# A nanobody meets a sulfur carrier

A proline sits in a surface loop of this target, a rigid nonpolar ring in a stretch otherwise dotted with glutamates. The protein is the molybdopterin synthase sulfur carrier subunit from a Terrabacteria group organism, and the binder is a 126-residue nanobody. Nothing here is measured: every structure and outcome is a prediction.

Target sequence: MASRILKAVITHEMRPHRPMKIAIKLFAGLRDRAGTGDLSVELPEGATVRDAIEAAQHNAPKKWAAPTSLMAAVNNEYVEFTDTVADGDELALIPPVSGG

Starting nanobody: QVQLQESGGGLVAAGGSLRLSCAASGNIFNIFWMGWYRQAPGKERELVASITSEGRTRYADSVKGRFTISRDNAKNTVYLAMASLKPEDTAVYYCAAFKYLDGGVISPGIRSEYYWGQGTQVTVSS

Here is the predicted structure of the unmutated complex.
């Protein structure tokens, strides 16, 4: 027990810096426009929901534009585009009911 | 391969100002993000400021209102203007760039990488 705790403390300080991975879910018309309903993107530390949306646009099979009133949820909770994301988060992109 | 070259560090009195520069060269396409980290003795490396290719900026709470990150896209150079410097700002400052390696297709296993400068020392005396 003590050996594992000490080892974890030592290796924590020596860990290489790694990108975050975010799972992105595209619903409704966004799925069709992007060419997929699921993406995995890598993002730098401190990245926001807006950064994740831009990565999804850049990395999708088809080029797609974000609707003007696109909504976002992280782990099933609505968020602002300025909120940060964390490694392993699931980001759902929800288009407006009136379509864009 | 991206090369980052930092300049502008040094010794400055408390309340003073410095401007750091970071020039990117080499394979600079698809650099999504550039930023400044710092690491003080005995502390973990922390993100200080960042700027995206679209120009959006972010700052650590400890430097908001005192530091300004900016970029010159024509020169592929990022700047950190540091004002109202405090002894607690003393650290090695590292420029970093975040780049996608596969040109924008994402699937499990797609590579992205951070690139780092060598660091520049900033020392703020009391």
């Amino acid at each position: 027990m003590a050996s594992r705790i000490l080892k974890a403390v030592i290796t924590h300080e020596m860990r290489p810096h790694r990108p975050m991975k975010i799972a992105i879910k595209l619903f409704a018309g966004l799925r069709d426009r992007a060419g997929t309903g699921d993406l995995s993107v890598e993002l730098p530390e401190g990245a926001t929901v807006r950064d994740a949306i831009e990565a999804a646009q850049h990395n999708a099979p088809k080029k797609w534009a974000a609707p003007t009133s696109l909504m976002a949820a992280v782990n099933n909770e609505y968020v602002e585009f300025t909120d940060t994301v964390a490694d392993g988060d699931e980001l759902a992109l929800i288009p407006p009911v009136s379509g864009g | 391969q991206v090369q980052l070259q930092e300049s502008g560090g040094g010794l400055v009195a408390a309340g003073g100002s410095l401007r750091l520069s970071c020039a990117a060269s080499g394979n600079i396409f698809n650099i999504f993000w550039m930023g400044w980290y710092r690491q003080a003795p005995g502390k973990e490396r922390e993100l200080v400021a960042s700027i995206t290719s679209e120009g959006r900026t972010r700052y650590a709470d400890s430097v908001k209102g005192r530091f300004t990150i900016s970029r010159d896209n024509a020169k592929n150079t990022v700047y950190l203007a540091m004002a109202s410097l405090k002894p607690e700002d003393t650290a090695v400052y590292y420029c970093a760039a975040f780049k996608y390696l596969d040109g924008g297709v994402i699937s499990p296993g797609i590579r992205s990488e951070y690139y780092w400068g060598q660091g520049t020392q900033v020392t703020v005396s009391s």

Numbering runs sequentially along each chain and follows no antibody scheme. The proline is the target's Pro44, initially surrounded by the binder's Phe32, Trp33, Phe98 and Tyr114. Each round makes one or two swaps in the binder and compares the result with the incumbent, the best design so far.

## The CDR3 loop

Would changing serine 112 to glutamine disrupt binding? Yes, the predicted loss is large. Ser112 lies against the target's Glu42, hydrogen bonding through both backbone and side chain. With glutamine, the model finds no convincing way to dock the nanobody, perhaps because the longer side chain has no room here.

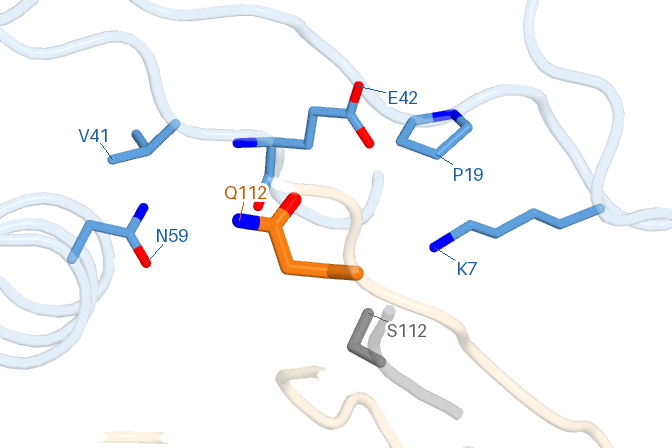
Serine 112 to glutamine near the target's Pro19 and Glu42, with the old side chain gray, the new one orange and target residues blue. In every panel, a dashed line is a polar contact in that particular model; the text counts only contacts that most of the models share.

If the incumbent acquires valine 105 to glycine, which way does binding move? Upward, the prediction says, and the swap is kept. Neither residue holds a lasting contact with the target, although the binder's Phe32 now reaches the target's Glu54. Glycine may let the loop settle differently, but the contacts offer little explanation.

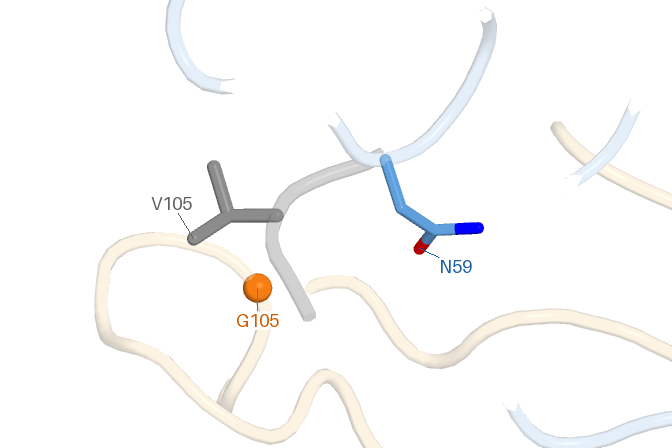
Valine 105 to glycine, with the target's Asn59.

Is the pair proline 108 to valine and serine 112 to glycine expected to increase affinity? Yes, an increase is expected, and both swaps carry forward. Position 108 stays clear of the target, while Gly112 keeps the backbone hydrogen bond to the target's Glu42.

Elsewhere, the binder's Tyr100, Ile106 and Ile110 gain contacts with the target's Ala55, Thr36 and Leu39, respectively. Tyr100 loses a hydrogen bond to the Glu42 backbone, and Phe32 leaves the target's Glu54. The loop seems to reseat itself, though neither swap can claim the credit alone.

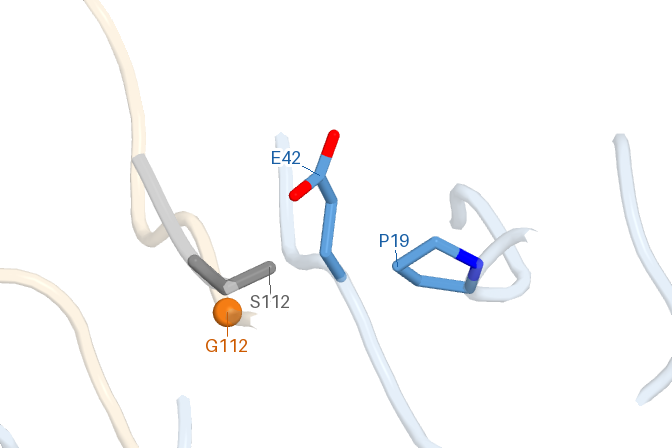
Serine 112 to glycine, with the target's Pro19 and Glu42.

## CDR3 at the prolines and the strand

Would one expect a variant with phenylalanine 98 to histidine and tyrosine 114 to glycine to bind less well than the incumbent? Yes, it is predicted to bind much less well. In the incumbent, Phe98 covers the target's Pro19, Glu42, Leu43 and Pro44. Tyr114 spans His17, Arg18 and both prolines, and hydrogen bonds to the Glu45 backbone. With one ring made polar and the other removed, no reliable complex emerges.

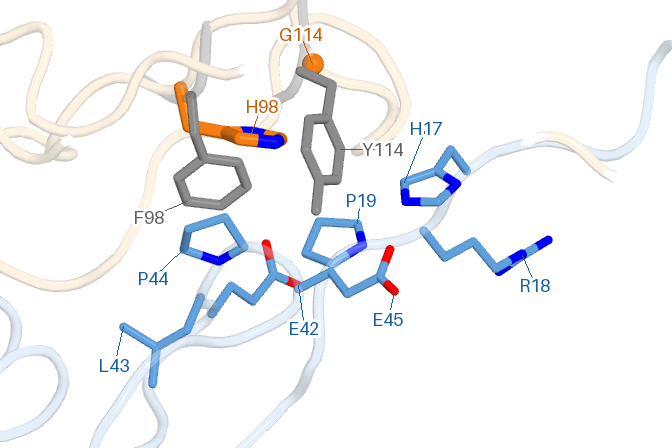
Phenylalanine 98 to histidine and tyrosine 114 to glycine, laid onto the earlier pose by the target's His17, Pro19 and Pro44.

Is tyrosine 114 to threonine, on its own, going to bind worse? Yes, it is predicted to be worse. Threonine appears too short to reach the surface that tyrosine covers. The framework shifts too: Tyr37 trades its hydrogen bonds to the target's His17 and Glu45 for one to the Glu45 backbone, and Leu47 loses touch with Glu45.

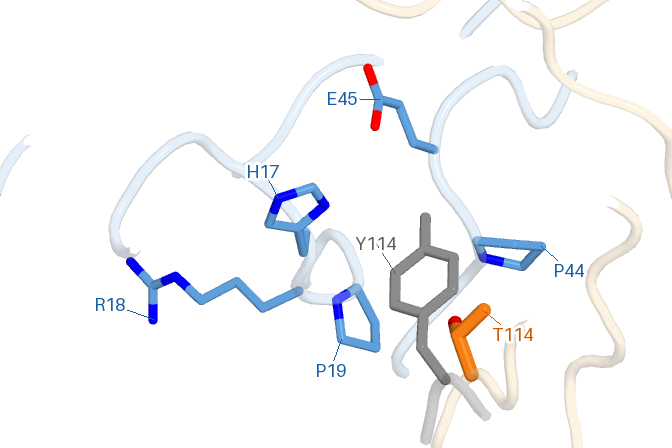
Tyrosine 114 to threonine, with the target's His17, Arg18, Pro19, Pro44 and Glu45.

Which is predicted to bind more strongly, the incumbent or isoleucine 110 to methionine? The incumbent, according to the model. Ile110 pairs backbone to backbone with the target's Ser40 and Glu42, while its side chain rests on Leu39, Val41 and Asn59. Methionine keeps the pairing but gives up Leu39 and reaches Ala55 and His58. A branched, less flexible side chain may fit better, even though methionine touches more.

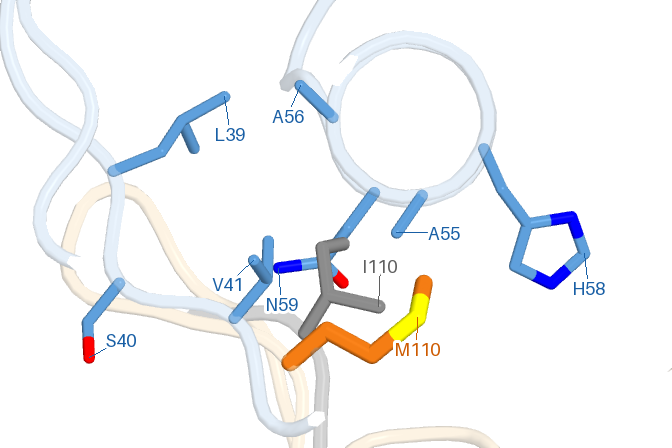
Isoleucine 110 to methionine, with the target's Leu39, Val41, Ala55, His58 and Asn59.

Would phenylalanine 98 to valine disrupt binding? Yes, severe disruption is predicted, and the model cannot place the binder with confidence. Valine is nonpolar, so hydrophobicity alone seems insufficient. Bridging the target's Pro19 and Pro44 probably takes a broad, flat ring.

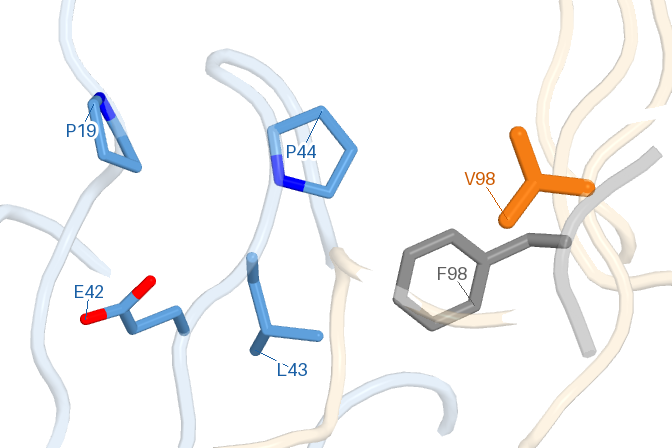
Phenylalanine 98 to valine, with the target's Pro19, Glu42, Leu43 and Pro44.

## CDR2 and the far half of CDR3

Suppose the incumbent takes on arginine 56 to serine and isoleucine 106 to glycine: where does binding go? Downward, in the prediction. Arg56, in CDR2, forms salt bridges with the target's Asp51 and Glu54 despite lying against the like-charged Arg50, and serine reaches none of them. Gly106 gives up isoleucine's hold on the target's Gly35 and Thr36 and only grazes Asn59. Either loss could be responsible.

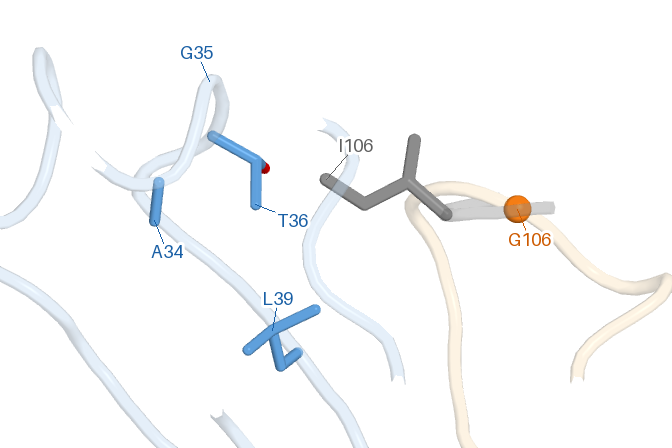
Isoleucine 106 to glycine, with the target's Gly35, Thr36 and Leu39.

Is isoleucine 110 to valine expected to raise affinity? No, little change is expected, and the incumbent stays. Valine keeps the backbone pairing and the contact with the target's Val41, but lets go of Leu39 and Asn59. In this design, those losses carry no evident cost.

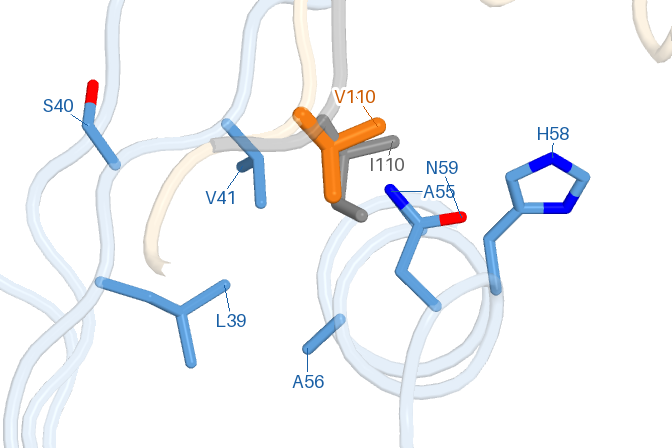
Isoleucine 110 to valine, with the target's Leu39, Ser40, Val41 and Asn59.

Should we expect arginine 111 to histidine plus tyrosine 114 to phenylalanine to bind more poorly? Yes, the prediction is far poorer. His111 stays against the target's Glu42, as arginine does, and adds a hydrogen bond. Phe114 still covers both prolines but loses His17, Arg18 and the hydrogen bond to the Glu45 backbone. The missing hydroxyl may matter, but so may the loss of a positive charge beside Glu42.

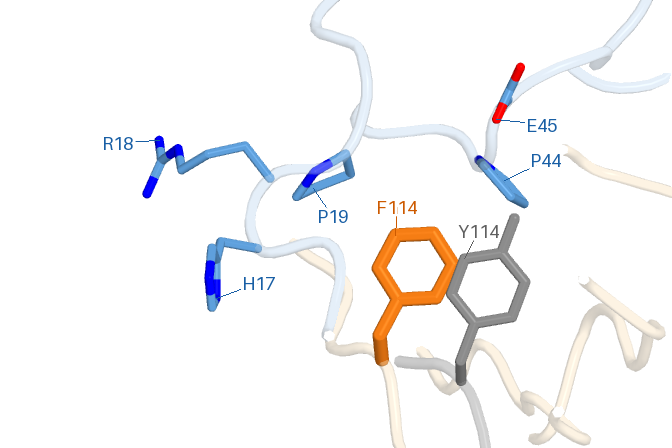
Tyrosine 114 to phenylalanine, with the target's His17, Arg18, Pro19, Pro44 and Glu45.

## The rings around the target's Pro44

Is a variant with tryptophan 33 to valine and tyrosine 114 to asparagine going to bind worse? Yes, far worse in the prediction, with no dependable binding mode. Trp33, in CDR1, and Tyr114 both lean on the target's Pro44. Aromatic faces stack well against proline, and neither replacement offers one.

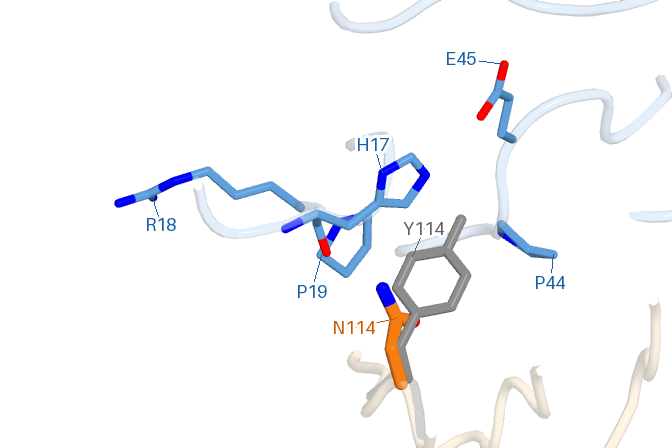
Tyrosine 114 to asparagine, laid onto the earlier pose by the target's His17, Pro19, Pro44 and Glu45.

How does phenylalanine 32 to leucine with tyrosine 114 to histidine rank against the incumbent? The incumbent is predicted to bind far more strongly, and the variant finds no settled position. Phe32 is another CDR1 ring on the target's Pro44. Leucine lacks its flat face, and histidine lacks tyrosine's reach, though their shares of the loss cannot be separated.

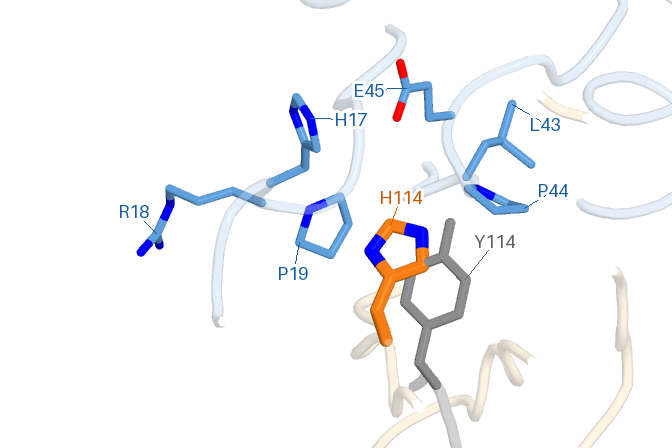
Tyrosine 114 to histidine, with the target's His17, Pro19, Pro44 and Glu45.

## Along the target's helix

Would changing the binder's glutamate 54 to tyrosine disrupt binding? No, it is predicted to enhance binding, and the variant becomes the incumbent. The CDR2 glutamate sits near the target's own Glu54, a likely source of repulsion. Tyrosine removes that charge, lies against the target's Arg50 and Glu54, and hydrogen bonds to both the backbone and side chain of Asp51.

The binder's Phe32 also settles onto the target's Asp51, Glu54 and Ala55. Together these gains seem to outweigh the loss of Arg56's salt bridge to the target's Glu54.

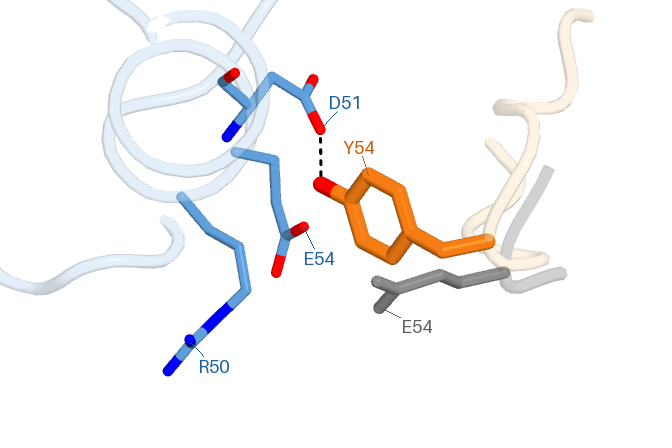
Glutamate 54 to tyrosine, with the target's Arg50, Asp51 and Glu54.

If the incumbent acquires asparagine 30 to histidine, which way does binding move? Probably nowhere; the prediction stays flat and the swap is not kept. Asn30, in CDR1, hydrogen bonds to the target's Asn59, which histidine merely brushes. That bond apparently contributes little.

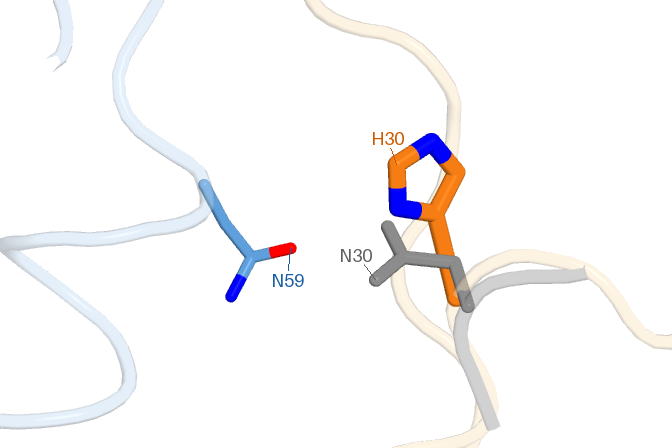
Asparagine 30 to histidine, with the target's Asn59.

Is isoleucine 110 to valine expected to increase affinity now that Tyr54 is present? No, a large decrease is expected. Valine keeps the strand pairing and the target's Val41, but trades Leu39, Asn59 and Ala60 for Ala55 and His58. The binder's Phe32 slips off the target's Glu54 and Ala55, Tyr100 loses a hydrogen bond to the Glu42 backbone, and framework Arg45 nears the target's like-charged Arg15.

The same swap looks neutral in the earlier design, so its cost seems to depend on how the rest of the binder is seated.

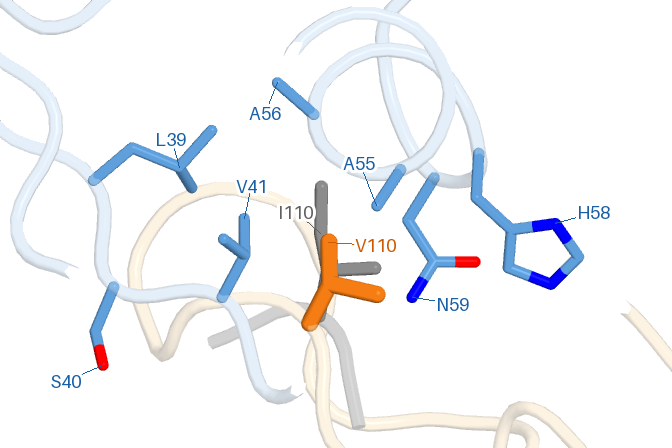
Isoleucine 110 to valine, with the target's Leu39, Val41, Ala55, His58 and Asn59.

Would tyrosine 100 to aspartate be expected to bind less well than the incumbent? Yes, the predicted binding is much weaker, and no credible complex forms. Tyr100, in CDR3, links the target's strand and helix, hydrogen bonding to the Glu42 backbone while touching Ala55 and Asn59. Aspartate is probably too short to do both, and it brings negative charge to an already acidic area.

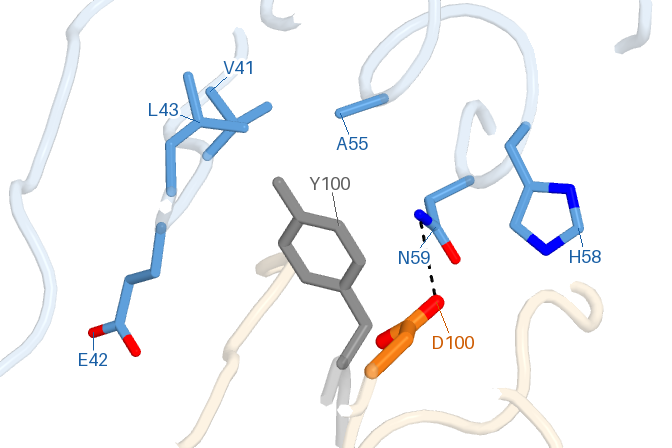
Tyrosine 100 to aspartate, with the target's Glu42, Ala55 and Asn59.

Is tyrosine 54 to glycine with arginine 56 to asparagine going to bind worse? Yes, it is predicted to be worse. Glycine gives up all of tyrosine's contacts with the helix, and Asn56 hardly reaches the target's Arg50. The binder's Phe32 also leaves the target's Glu54 and Ala55. Since glycine is uncharged too, simply lacking a negative charge at position 54 seems insufficient, though the second swap clouds that reading.

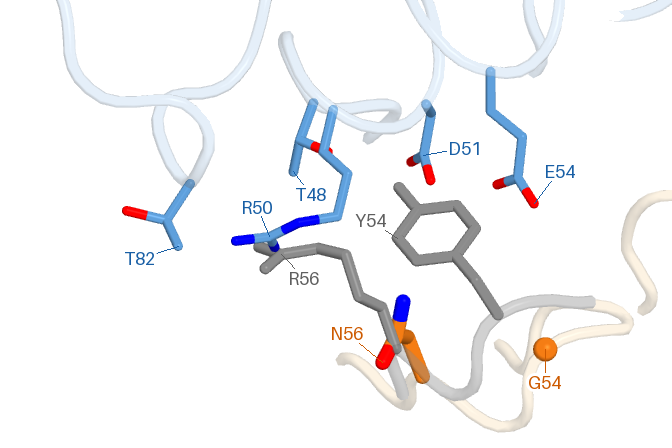
Tyrosine 54 to glycine and arginine 56 to asparagine, with the target's Arg50, Asp51 and Glu54.

## What this target wants

The best design carries four swaps: glutamate 54 to tyrosine, valine 105 to glycine, proline 108 to valine and serine 112 to glycine. It is predicted to bind far better than the start, with a confidently modelled interface.

Final nanobody: QVQLQESGGGLVAAGGSLRLSCAASGNIFNIFWMGWYRQAPGKERELVASITSYGRTRYADSVKGRFTISRDNAKNTVYLAMASLKPEDTAVYYCAAFKYLDGGGISVGIRGEYYWGQGTQVTVSS

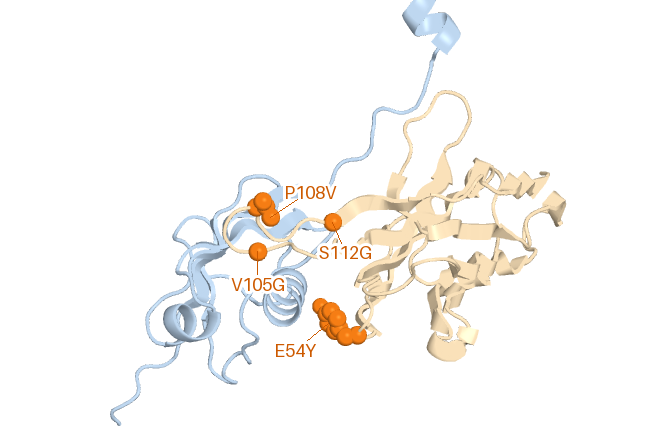
The final complex, with the target pale blue, the binder pale orange and side chains that differ from the start as orange spheres.

The predictions favor aromatic rings around the target's Pro19 and Pro44. The clearest cases are the binder's Phe98 and Tyr114, while Phe32 and Trp33 have support only from paired swaps. Along the target's strand at Ser40 and Glu42, they favor backbone pairing, with isoleucine at binder position 110 and a small residue at 112. Against the helix, they favor tyrosines at binder positions 54 and 100, which combine broad contact with hydrogen bonding. Glycine suits position 105 for unclear reasons, and position 30 tolerates histidine.

The predictions argue against shrinking the rings on the prolines, putting a long side chain at binder position 112, or placing acidic residues at 54 or 100, where the target already supplies negative charge.